# Editing a nanobody against Schistocerca TPRKB-like

The target is the EKC/KEOPS complex subunit TPRKB-like, from Schistocerca.

Target sequence: MFREELDQDSGYSIVLFLVENVRNTPELRKLVISGGLECCIVKPSLIVNPFQVVVAGNKAVISMGRGKMSTRNIYTEILYNLSPTKQISQSLIKFGIDDKEDRILVCVLEKCGEKKAEEVLEKIQGDECPIDQLSKFTDVMLVKKTYKINDSECYSSNILDSVVSRISTKEIVV

Starting nanobody, numbered sequentially along the chain: QVQLVESGGGLVQAGGSLRLSCAASGSDLSDFVMGWYRQAPGKQRELVAAITGVEITDYADSVKGRFTLSRDNAKNTVYLQMNSLKPEDTAVYYCNVVLFRGYWGQGTQVTVSS

The predicted pose of the binder on its target:
């Protein structure tokens, strides 16, 4: 599992893990809605690096601490923050899972001493993958299209930097 | 099991109004983004409007200024006020949790006559 501390004042860490050959995606989606699964579940095809999700997660915990979230649920907020657009429902549809997904990236927020990520993993019927295998699932062309990264930009910069820049500046850019 | 029941549809003349309701049961959906969708005959289902748990709304361009989405979290219910209705608004209307979209109710028919 990938683990990173978020904003120092939030007290949260973010945990990311990959699962492939998922057999119970519809059940997992039901559990999220019922409150039986505390996570967000992201399409790995849109994620180039764990840091992309760290940035979105950090934005969410900062917004929560300031009472300025665009959604009421921290995990919904992370999905919204991953998107380069301010269109909330389209962002959730784009980055959230659907019933057809058998490869998922799972994002869990933990406070010190919590083991919430392991509890979430126990409810997933599939094969956990090392996080360094994320690039196998990434659809680079879809990422470029989604974040509107042109060819000249790809020539002169890292795709991760371009993606993170769009996530970080979304509220500033019209 | 989350269940969503749409109501309030009917036949109305162009320029008229209808108020749709979406009652949820089996889970408290107040923290989730709720959406209204519509499907006209022979067309794909499309998102018309969405509302967050903090009541931030988003509308399709075709309905902006005519449709107003609201929610009553105490009743676990979402409402779509549709004003200045046009024949092209004729469709079956469905509600759902935007993140989920695995359950669709029966929907409610809206028919706008010219």
């Amino acid at each position: 599992m990938f683990r990173e501390e978020l904003d120092q004042d939030s007290g949260y860490s973010i945990v990311l893990f990959l699962v492939e050959n998922v057999r119970n995606t519809p059940e997992l989606r039901k559990l999220v809605i019922s409150g039986g699964l505390e996570c967000c579940i992201v399409k790995p095809s849109l994620i180039v690096n764990p840091f992309q999700v760290v940035v979105a997660g950090n934005k969410a915990v900062i917004s929560m601490g300031r009472g300025k979230m665009s959604t009421r649920n921290i995990y919904t907020e992370i999905l919204y923050n991953l998107s380069p657009t301010k269109q909330i429902s389209q962002s959730l549809i784009k980055f959230g899972i659907d019933d057809k997904e058998d490869r998922i990236l799972v994002c869990v927020l933990e406070k010190c001493g919590e083991k919430k990520a392991e509890e979430v993993l126990e409810k997933i019927q599939g094969d956990e993958c090392p996080i360094d295998q994320l690039s196998k699932f990434t659809d680079v062309m879809l990422v470029k299209k989604t974040y509107k990264i042109n060819d000249s930009e790809c020539y002169s910069s890292n795709i991760l930097d371009s993606v993170v820049s769009r996530i970080s500046t979304k509220e500033i850019v019209v | 099991q989350v269940q969503l029941v749409e109501s309030g549809g009917g036949l109305v003349q162009a320029g008229g109004s209808l108020r749709l309701s979406c009652a949820a049961s089996g889970s408290d959906l107040s923290d989730f983004v709720m959406g209204w969708y519509r499907q006209a005959p022979g067309k794909q289902r499309e998102l018309v409007a969405a509302i967050t748990g903090v009541e931030i709304t988003d509308y399709a361009d075709s309905v902006k200024g005519r449709f107003t989405l609201s929610r009553d979290n105490a009743k676990n219910t979402v409402y779509l006020q549709m004003n200045s209705l046009k024949p092209e608004d004729t469709a079956v209307y469905y509600c759902n949790v935007v993140l989920f979209r695995g359950y669709w109710g029966q929907g409610t028919q809206v028919t706008v006559s010219s």

All structures here are computer models, and the effects on binding are predicted from them rather than measured.

## Threonine 52 to alanine and tyrosine 103 to glutamate

The binder's Thr52, in CDR2, hydrogen-bonds to the target's Ser70 backbone and touches its Thr71 and Ile88. Tyr103, in CDR3, lies against the target's Lys30 and hydrogen-bonds to it. Does changing threonine 52 to alanine and tyrosine 103 to glutamate cost us anything in binding?

Yes, much of the predicted binding is lost, and the variant cannot be placed reliably. Removing a hydroxyl and an aromatic ring may weaken separate footholds, but their shares are unknown.

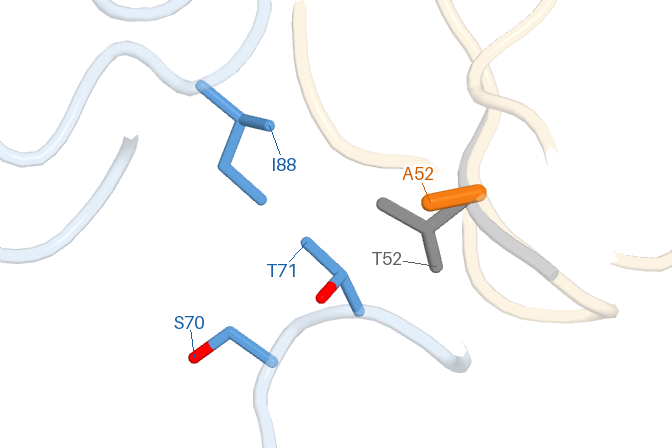
Threonine 52 to alanine, overlaid on the earlier pose by the target's Ser70, Thr71 and Ile88, with the old side chain gray, the new one orange and target residues blue. Each close-up shows one of several predicted models, with close polar atoms joined by dashes; only those that persist from model to model count as bonds in the text.

## Phenylalanine 32 to asparagine and glycine 53 to arginine

Phe32, in CDR1, rests against the target's Val32 and Ile33, while Gly53, in CDR2, grazes its Arg72. Would you expect phenylalanine 32 to asparagine, with glycine 53 to arginine, to help the binder engage?

No, the pair should hinder engagement severely, and no dependable pose emerges. Asparagine offers little to a hydrophobic patch, and arginine brings bulk and like charge toward Arg72. Either could be responsible.

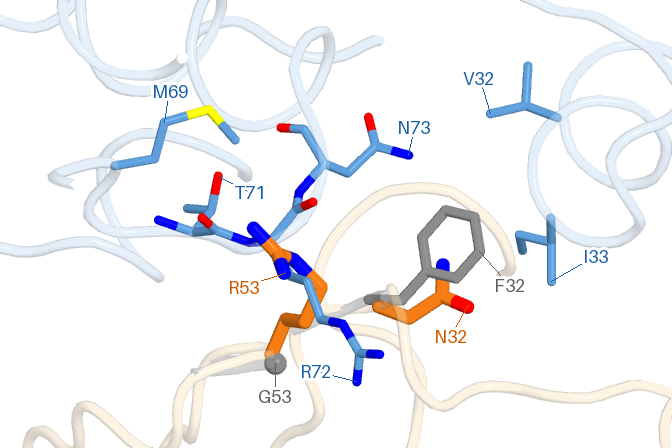
Phenylalanine 32 to asparagine and glycine 53 to arginine, overlaid on the earlier pose near the target's Val32, Ile33 and Arg72.

## Valine 54 to glycine

Val54, in CDR2, leans on the target's Arg72. Does changing valine 54 to glycine strengthen or weaken the complex?

It weakens the predicted complex greatly, leaving its arrangement uncertain. Valine's branched side chain probably covers part of Arg72 and steadies the loop, which glycine cannot do.

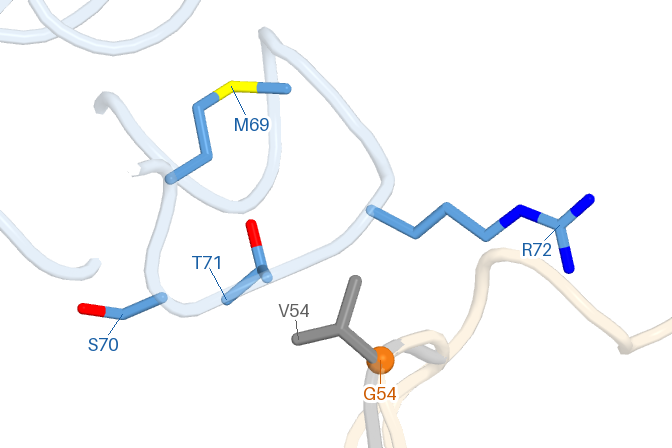
Valine 54 to glycine, overlaid on the earlier pose beside the target's Ser70, Thr71 and Arg72.

## Phenylalanine 100 to leucine and glycine 102 to glutamate

In CDR3, Phe100 contacts the target's Arg29, Lys30 and Ile33, and Gly102 brushes its Arg29 and Asp99. Is there a cost to changing phenylalanine 100 to leucine and glycine 102 to glutamate?

Yes, predicted binding falls sharply, with no trustworthy pose. Glutamate might crowd the loop or repel Asp99, though this variant alone cannot separate the edits.

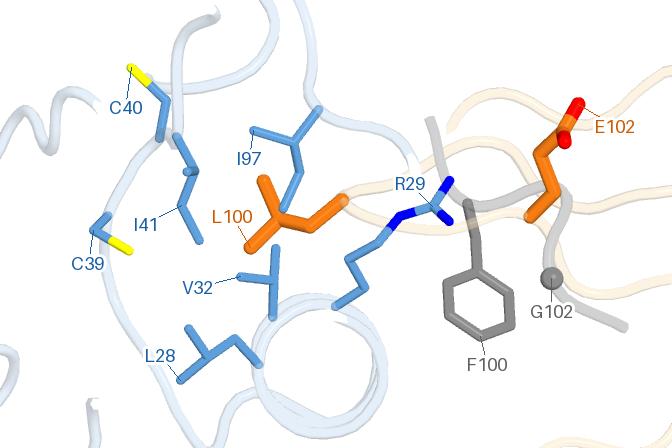
Phenylalanine 100 to leucine and glycine 102 to glutamate, overlaid on the earlier pose near the target's Arg29, Val32 and Ile97.

## Leucine 99 to serine and phenylalanine 100 to serine

Leu99, beside Phe100 in CDR3, reaches the target's Leu79 and Leu92, and its backbone hydrogen-bonds to the target's Arg29. Should leucine 99 to serine, with phenylalanine 100 to serine, help engagement?

No, it should hinder it greatly, and the model finds no convincing fit. Small polar serines probably leave the target's hydrophobic surface uncovered.

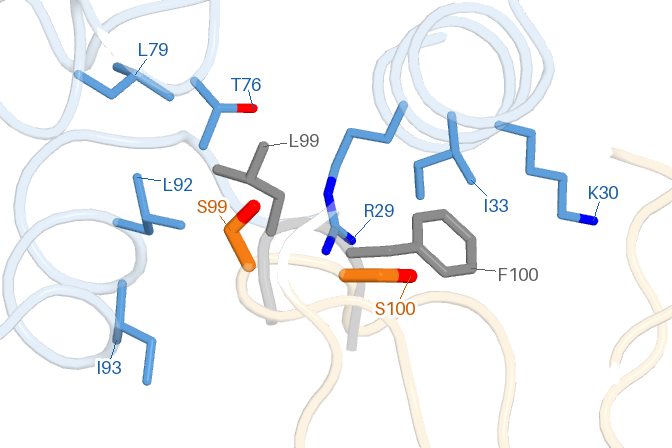
Leucine 99 and phenylalanine 100 to serine, with the target's Arg29, Ile33, Leu79 and Leu92.

## Phenylalanine 100 to leucine

Phe100 sits against the target's helix at Arg29, Lys30 and Ile33. Does phenylalanine 100 to leucine, by itself, strengthen or weaken the complex?

It strengthens the modelled complex, and this becomes the best design so far. Leucine keeps the same partners. The binder's Leu99 trades the target's Leu79 for Ile33, and its Arg101 gains hydrogen bonds involving the target's Arg29 and Ile93 backbone. The smaller side chain may let CDR3 settle better, which points to Glu102 as the earlier pair's problem.

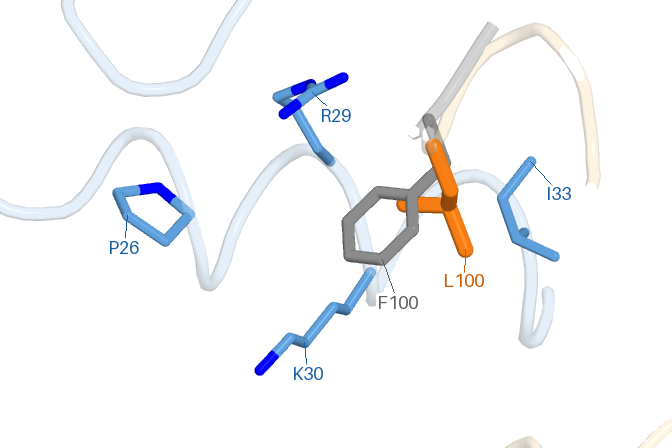
Phenylalanine 100 to leucine, with the target's Arg29, Lys30 and Ile33.

## Serine 30 to leucine

Ser30, in CDR1, only skims the target's Arg72. Does serine 30 to leucine cost any binding?

Yes, predicted binding drops. Leucine lies against Arg72, but the binder's Asp31 loses its close packing there, so the new contact seems to displace a more useful one.

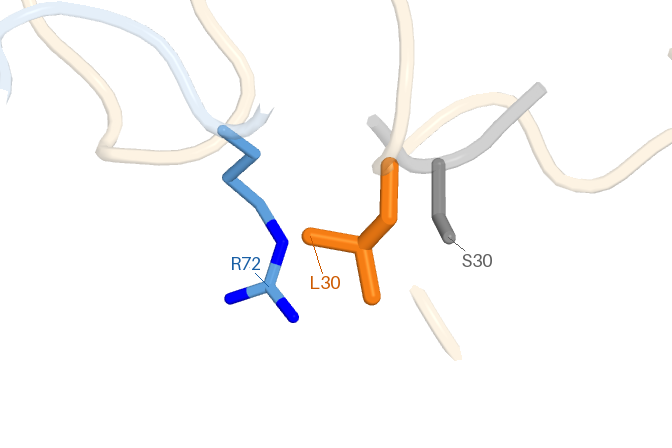
Serine 30 to leucine, beside the target's Arg72.

## Aspartate 58 to glutamine

Asp58, in CDR2, is just within reach of the target's Gln87, Ile88 and Ser89. Would you expect aspartate 58 to glutamine to help?

No, it should hurt engagement badly, and the pose becomes unreliable. Such faint contacts do not explain so large a loss, though the negative charge may matter.

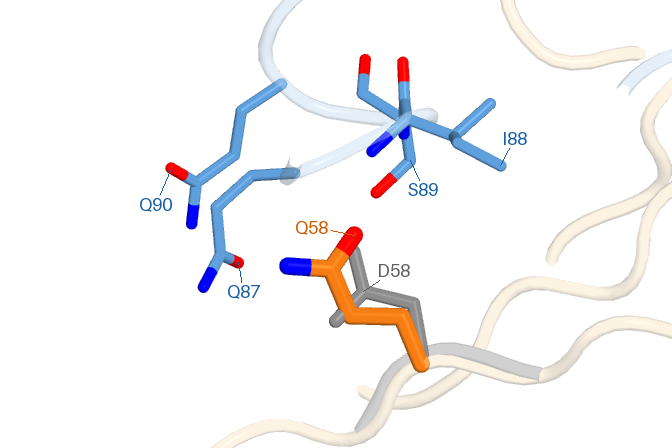
Aspartate 58 to glutamine, overlaid on the earlier pose by the target's Gln87, Ile88 and Ser89.

## Valine 54 to serine and leucine 100 to phenylalanine

Val54 now touches the target's Ser70 and Arg72, and Leu100 its Arg29, Lys30 and Ile33. Do valine 54 to serine and leucine 100 to phenylalanine strengthen or weaken the complex?

They weaken it greatly in the prediction, with no credible placement. This undoes the earlier gain and again removes valine's nonpolar bulk, so both edits may contribute.

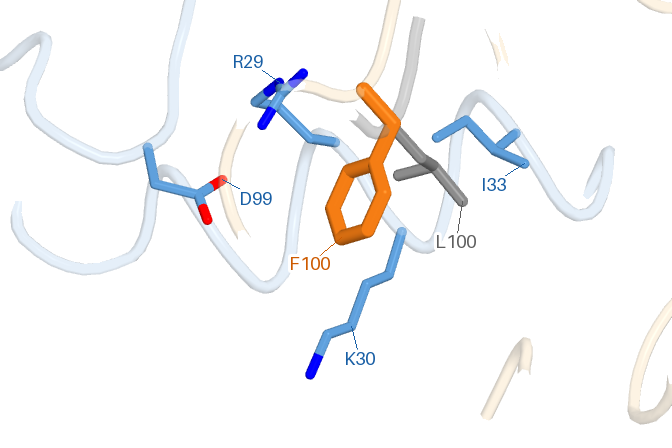
Leucine 100 to phenylalanine, with the target's Arg29, Lys30 and Ile33.

## Aspartate 31 to tyrosine

Asp31, in CDR1, nestles against the target's Arg72 and forms a salt bridge with it. Does aspartate 31 to tyrosine cost us binding?

Yes, the predicted loss is large, and the variant has no settled pose. A neutral ring cannot replace the charge pairing, which is the likely cause.

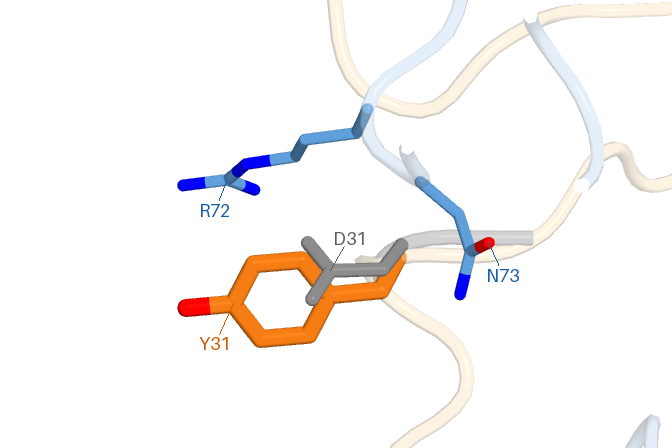
Aspartate 31 to tyrosine, near the target's Arg72 and Asn73.

## Aspartate 58 to glutamate

Asp58 makes only glancing contact with the target's Gln87, Ile88 and Ser89. Should aspartate 58 to glutamate help the binder engage?

Yes, it should help, and the variant becomes the best design so far. Glu58 fits against Gln87 and Ile88 and hydrogen-bonds to the Ile88 and Ser89 backbone and the Ser89 side chain, although the binder's Ile56 lets go of Ile88. The extra carbon apparently brings the carboxylate to the start of a helix, where exposed backbone NH groups welcome negative charge. Glutamine has similar reach but lacks that charge.

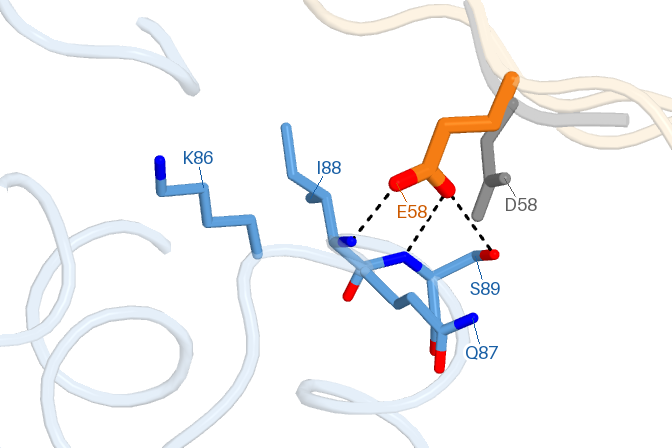
Aspartate 58 to glutamate, with the target's Gln87, Ile88 and Ser89.

## Leucine 99 to tyrosine and arginine 101 to glutamine

Leu99 touches the target's Ile33. Arg101 touches its Ile93 and bonds to that residue's backbone, but sits near the like charges of its Arg29 and Lys43. Both binder residues make backbone hydrogen bonds to Arg29. Do leucine 99 to tyrosine and arginine 101 to glutamine strengthen or weaken the complex?

Together they strengthen the predicted complex, and both are carried into the best design so far. The bonds to Arg29 survive, and Tyr99 spreads across the target's Leu79, Leu92, Ile93 and Gly96. The binder's Leu100 moves from Lys30 toward the target's Val32, and its Val2 meets Ile33. Fuller hydrophobic coverage and reduced repulsion are both plausible reasons.

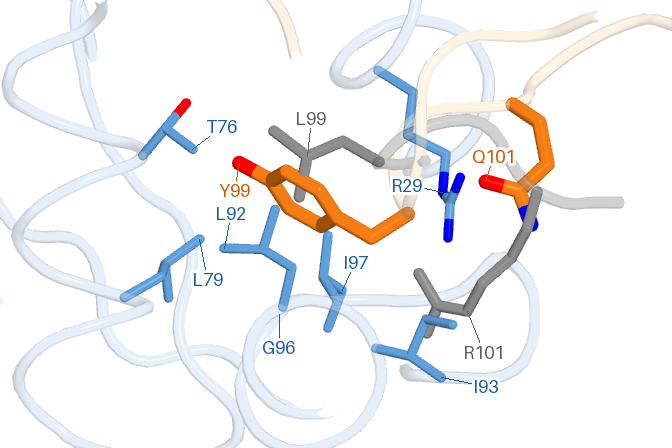
Leucine 99 to tyrosine and arginine 101 to glutamine, with the target's Arg29, Leu79, Leu92 and Ile93.

## Glutamine 101 to leucine

Gln101 hydrogen-bonds through its backbone to the target's Arg29. Does glutamine 101 to leucine cost anything?

No, predicted binding holds about level, and glutamine stays. Leucine gives up that bond and touches the target's Ile33, while the binder's Val97 loses its contact there. The changes seem to cancel.

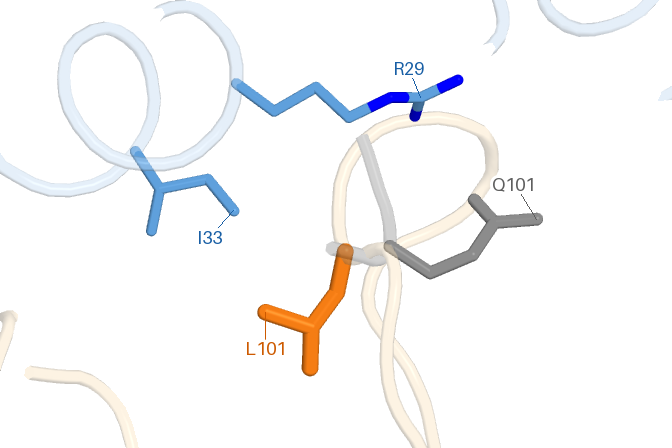
Glutamine 101 to leucine, with the target's Arg29 and Ile33.

## Phenylalanine 32 to leucine and glutamate 58 to glycine

Phe32 covers the target's Val32 and Ile33, and Glu58 bonds to its Ile88 and Ser89. Would you expect phenylalanine 32 to leucine, with glutamate 58 to glycine, to help?

No, engagement should suffer heavily, and the pose is left in doubt. Glycine cannot make glutamate's hydrogen bonds, and leucine may cover less than the ring, but neither edit is isolated.

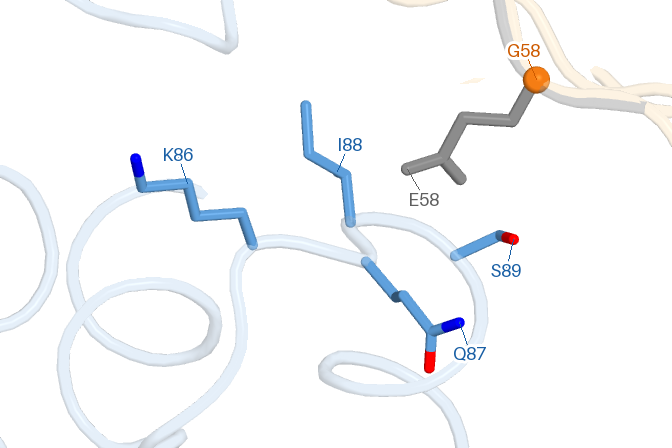
Glutamate 58 to glycine, overlaid on the earlier pose by the target's Gln87, Ile88 and Ser89.

## Leucine 100 to phenylalanine

Leu100 now rests on the target's Val32 and Ile33. With Tyr99 next door, does leucine 100 to phenylalanine strengthen or weaken the complex?

It weakens the modelled complex. The ring adds contact with the target's Arg29, but Tyr99 leaves Leu92 and Ile93 and bonds to the target's Ile41 backbone. Extra bulk seems to push the neighbor out of its hydrophobic seat.

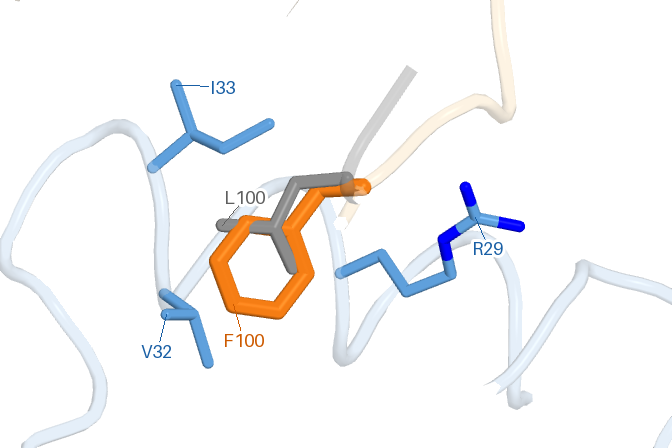
Leucine 100 to phenylalanine, with the target's Arg29, Val32 and Ile33.

## Glycine 53 to threonine

Gly53 lies at the very edge of the target's Arg72. Does glycine 53 to threonine cost us binding?

Yes, predicted binding falls steeply. Threonine touches Arg72 and bonds to its backbone, and other contacts appear farther off. However, the binder's Asp31 loses its packing with Arg72, Thr52 its bond to the target's Ser70, and Phe32 its contact with the target's Val32. A side chain here probably disturbs the surrounding fit.

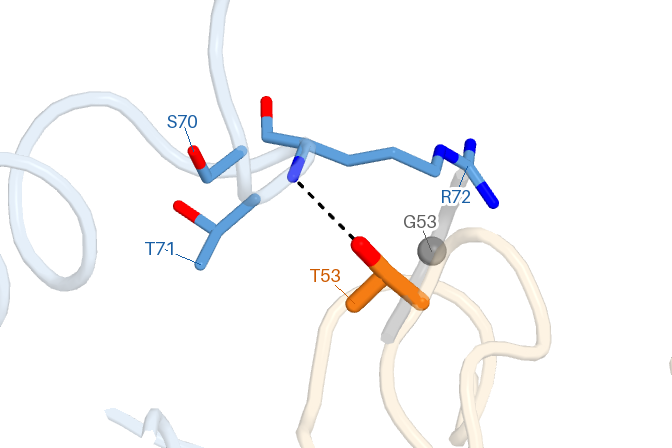
Glycine 53 to threonine, with the target's Ser70, Thr71 and Arg72.

## Tyrosine 99 to proline

Tyr99 spans the target's Leu79, Leu92, Ile93 and Gly96, with a backbone bond to its Arg29. Should tyrosine 99 to proline help engagement?

No, it should hinder it. Proline retains only Leu92, and the binder's Thr52 and Val54 lose their hold on the target's Ser70. The short ring probably covers too little and restricts the backbone.

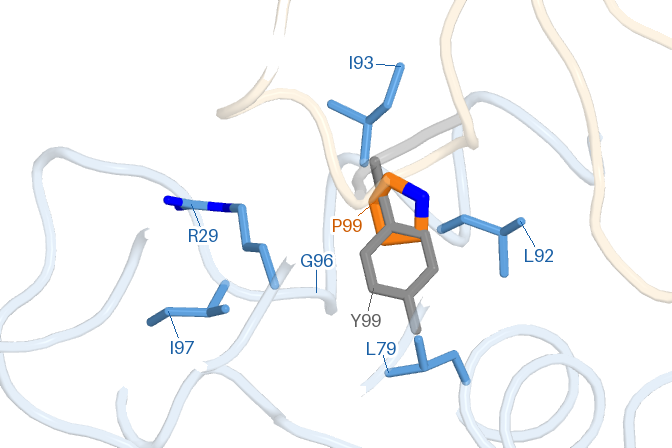
Tyrosine 99 to proline, with the target's Arg29, Leu79, Leu92 and Ile93.

## Aspartate 31 to tyrosine, with Glu58, Tyr99 and Gln101 present

Asp31 still forms its salt bridge with the target's Arg72. Does aspartate 31 to tyrosine strengthen or weaken this complex?

It weakens the predicted complex greatly. Tyrosine touches Arg72, but the bridge is gone and the binder shifts. Tyr99 loses the target's Arg29 and Ile93, and Leu100 loses its Ile33, suggesting that the charge pair helps align the whole interface.

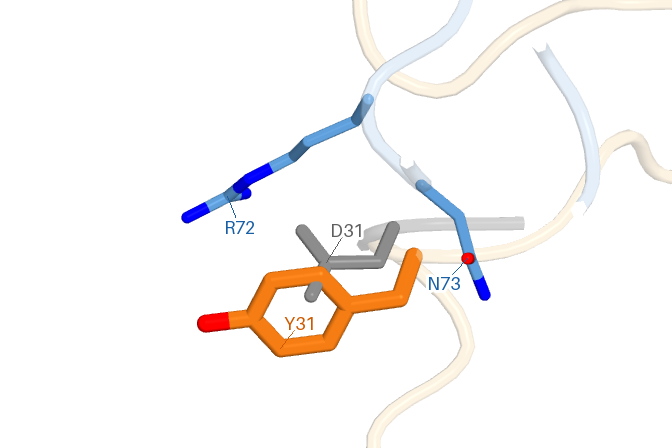
Aspartate 31 to tyrosine, beside the target's Arg72 and Asn73.

## The resulting design

The best design overall carries aspartate 58 to glutamate, leucine 99 to tyrosine, phenylalanine 100 to leucine and arginine 101 to glutamine. It is predicted to bind far better than the start, with a confidently modelled interface.

Its sequence: QVQLVESGGGLVQAGGSLRLSCAASGSDLSDFVMGWYRQAPGKQRELVAAITGVEITEYADSVKGRFTLSRDNAKNTVYLQMNSLKPEDTAVYYCNVVYLQGYWGQGTQVTVSS

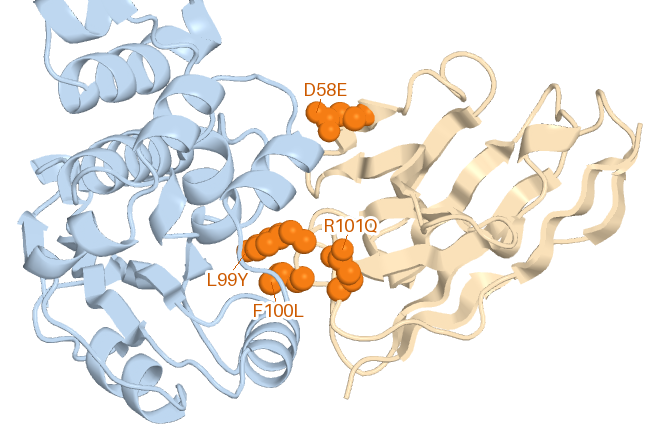
The whole final complex, with the target pale blue, the binder pale orange and the changed side chains as orange spheres.

## What does this target want from a binder?

The predictions favor hydrophobic coverage of the target's helices, held in place by well-positioned acids. Binder Tyr99 covers the target's Leu79, Leu92 and Ile93, while Leu100 and Phe32 cover its Val32 and Ile33. Leucine is preferred to phenylalanine at 100, and either glutamine or leucine serves at 101. Asp31 pairs with the target's Arg72, with Val54 alongside, and Glu58 supplies both reach and charge at the target's Ile88 and Ser89.

The predictions argue against neutralizing either acid, adding bulk at binder positions 30 or 53, shrinking Val54, or placing proline at 99. Edits to Phe32, Thr52, Gly102 and Tyr103 fare poorly too, but are tested only in pairs. Throughout, a new contact is worth weighing against the ones it displaces.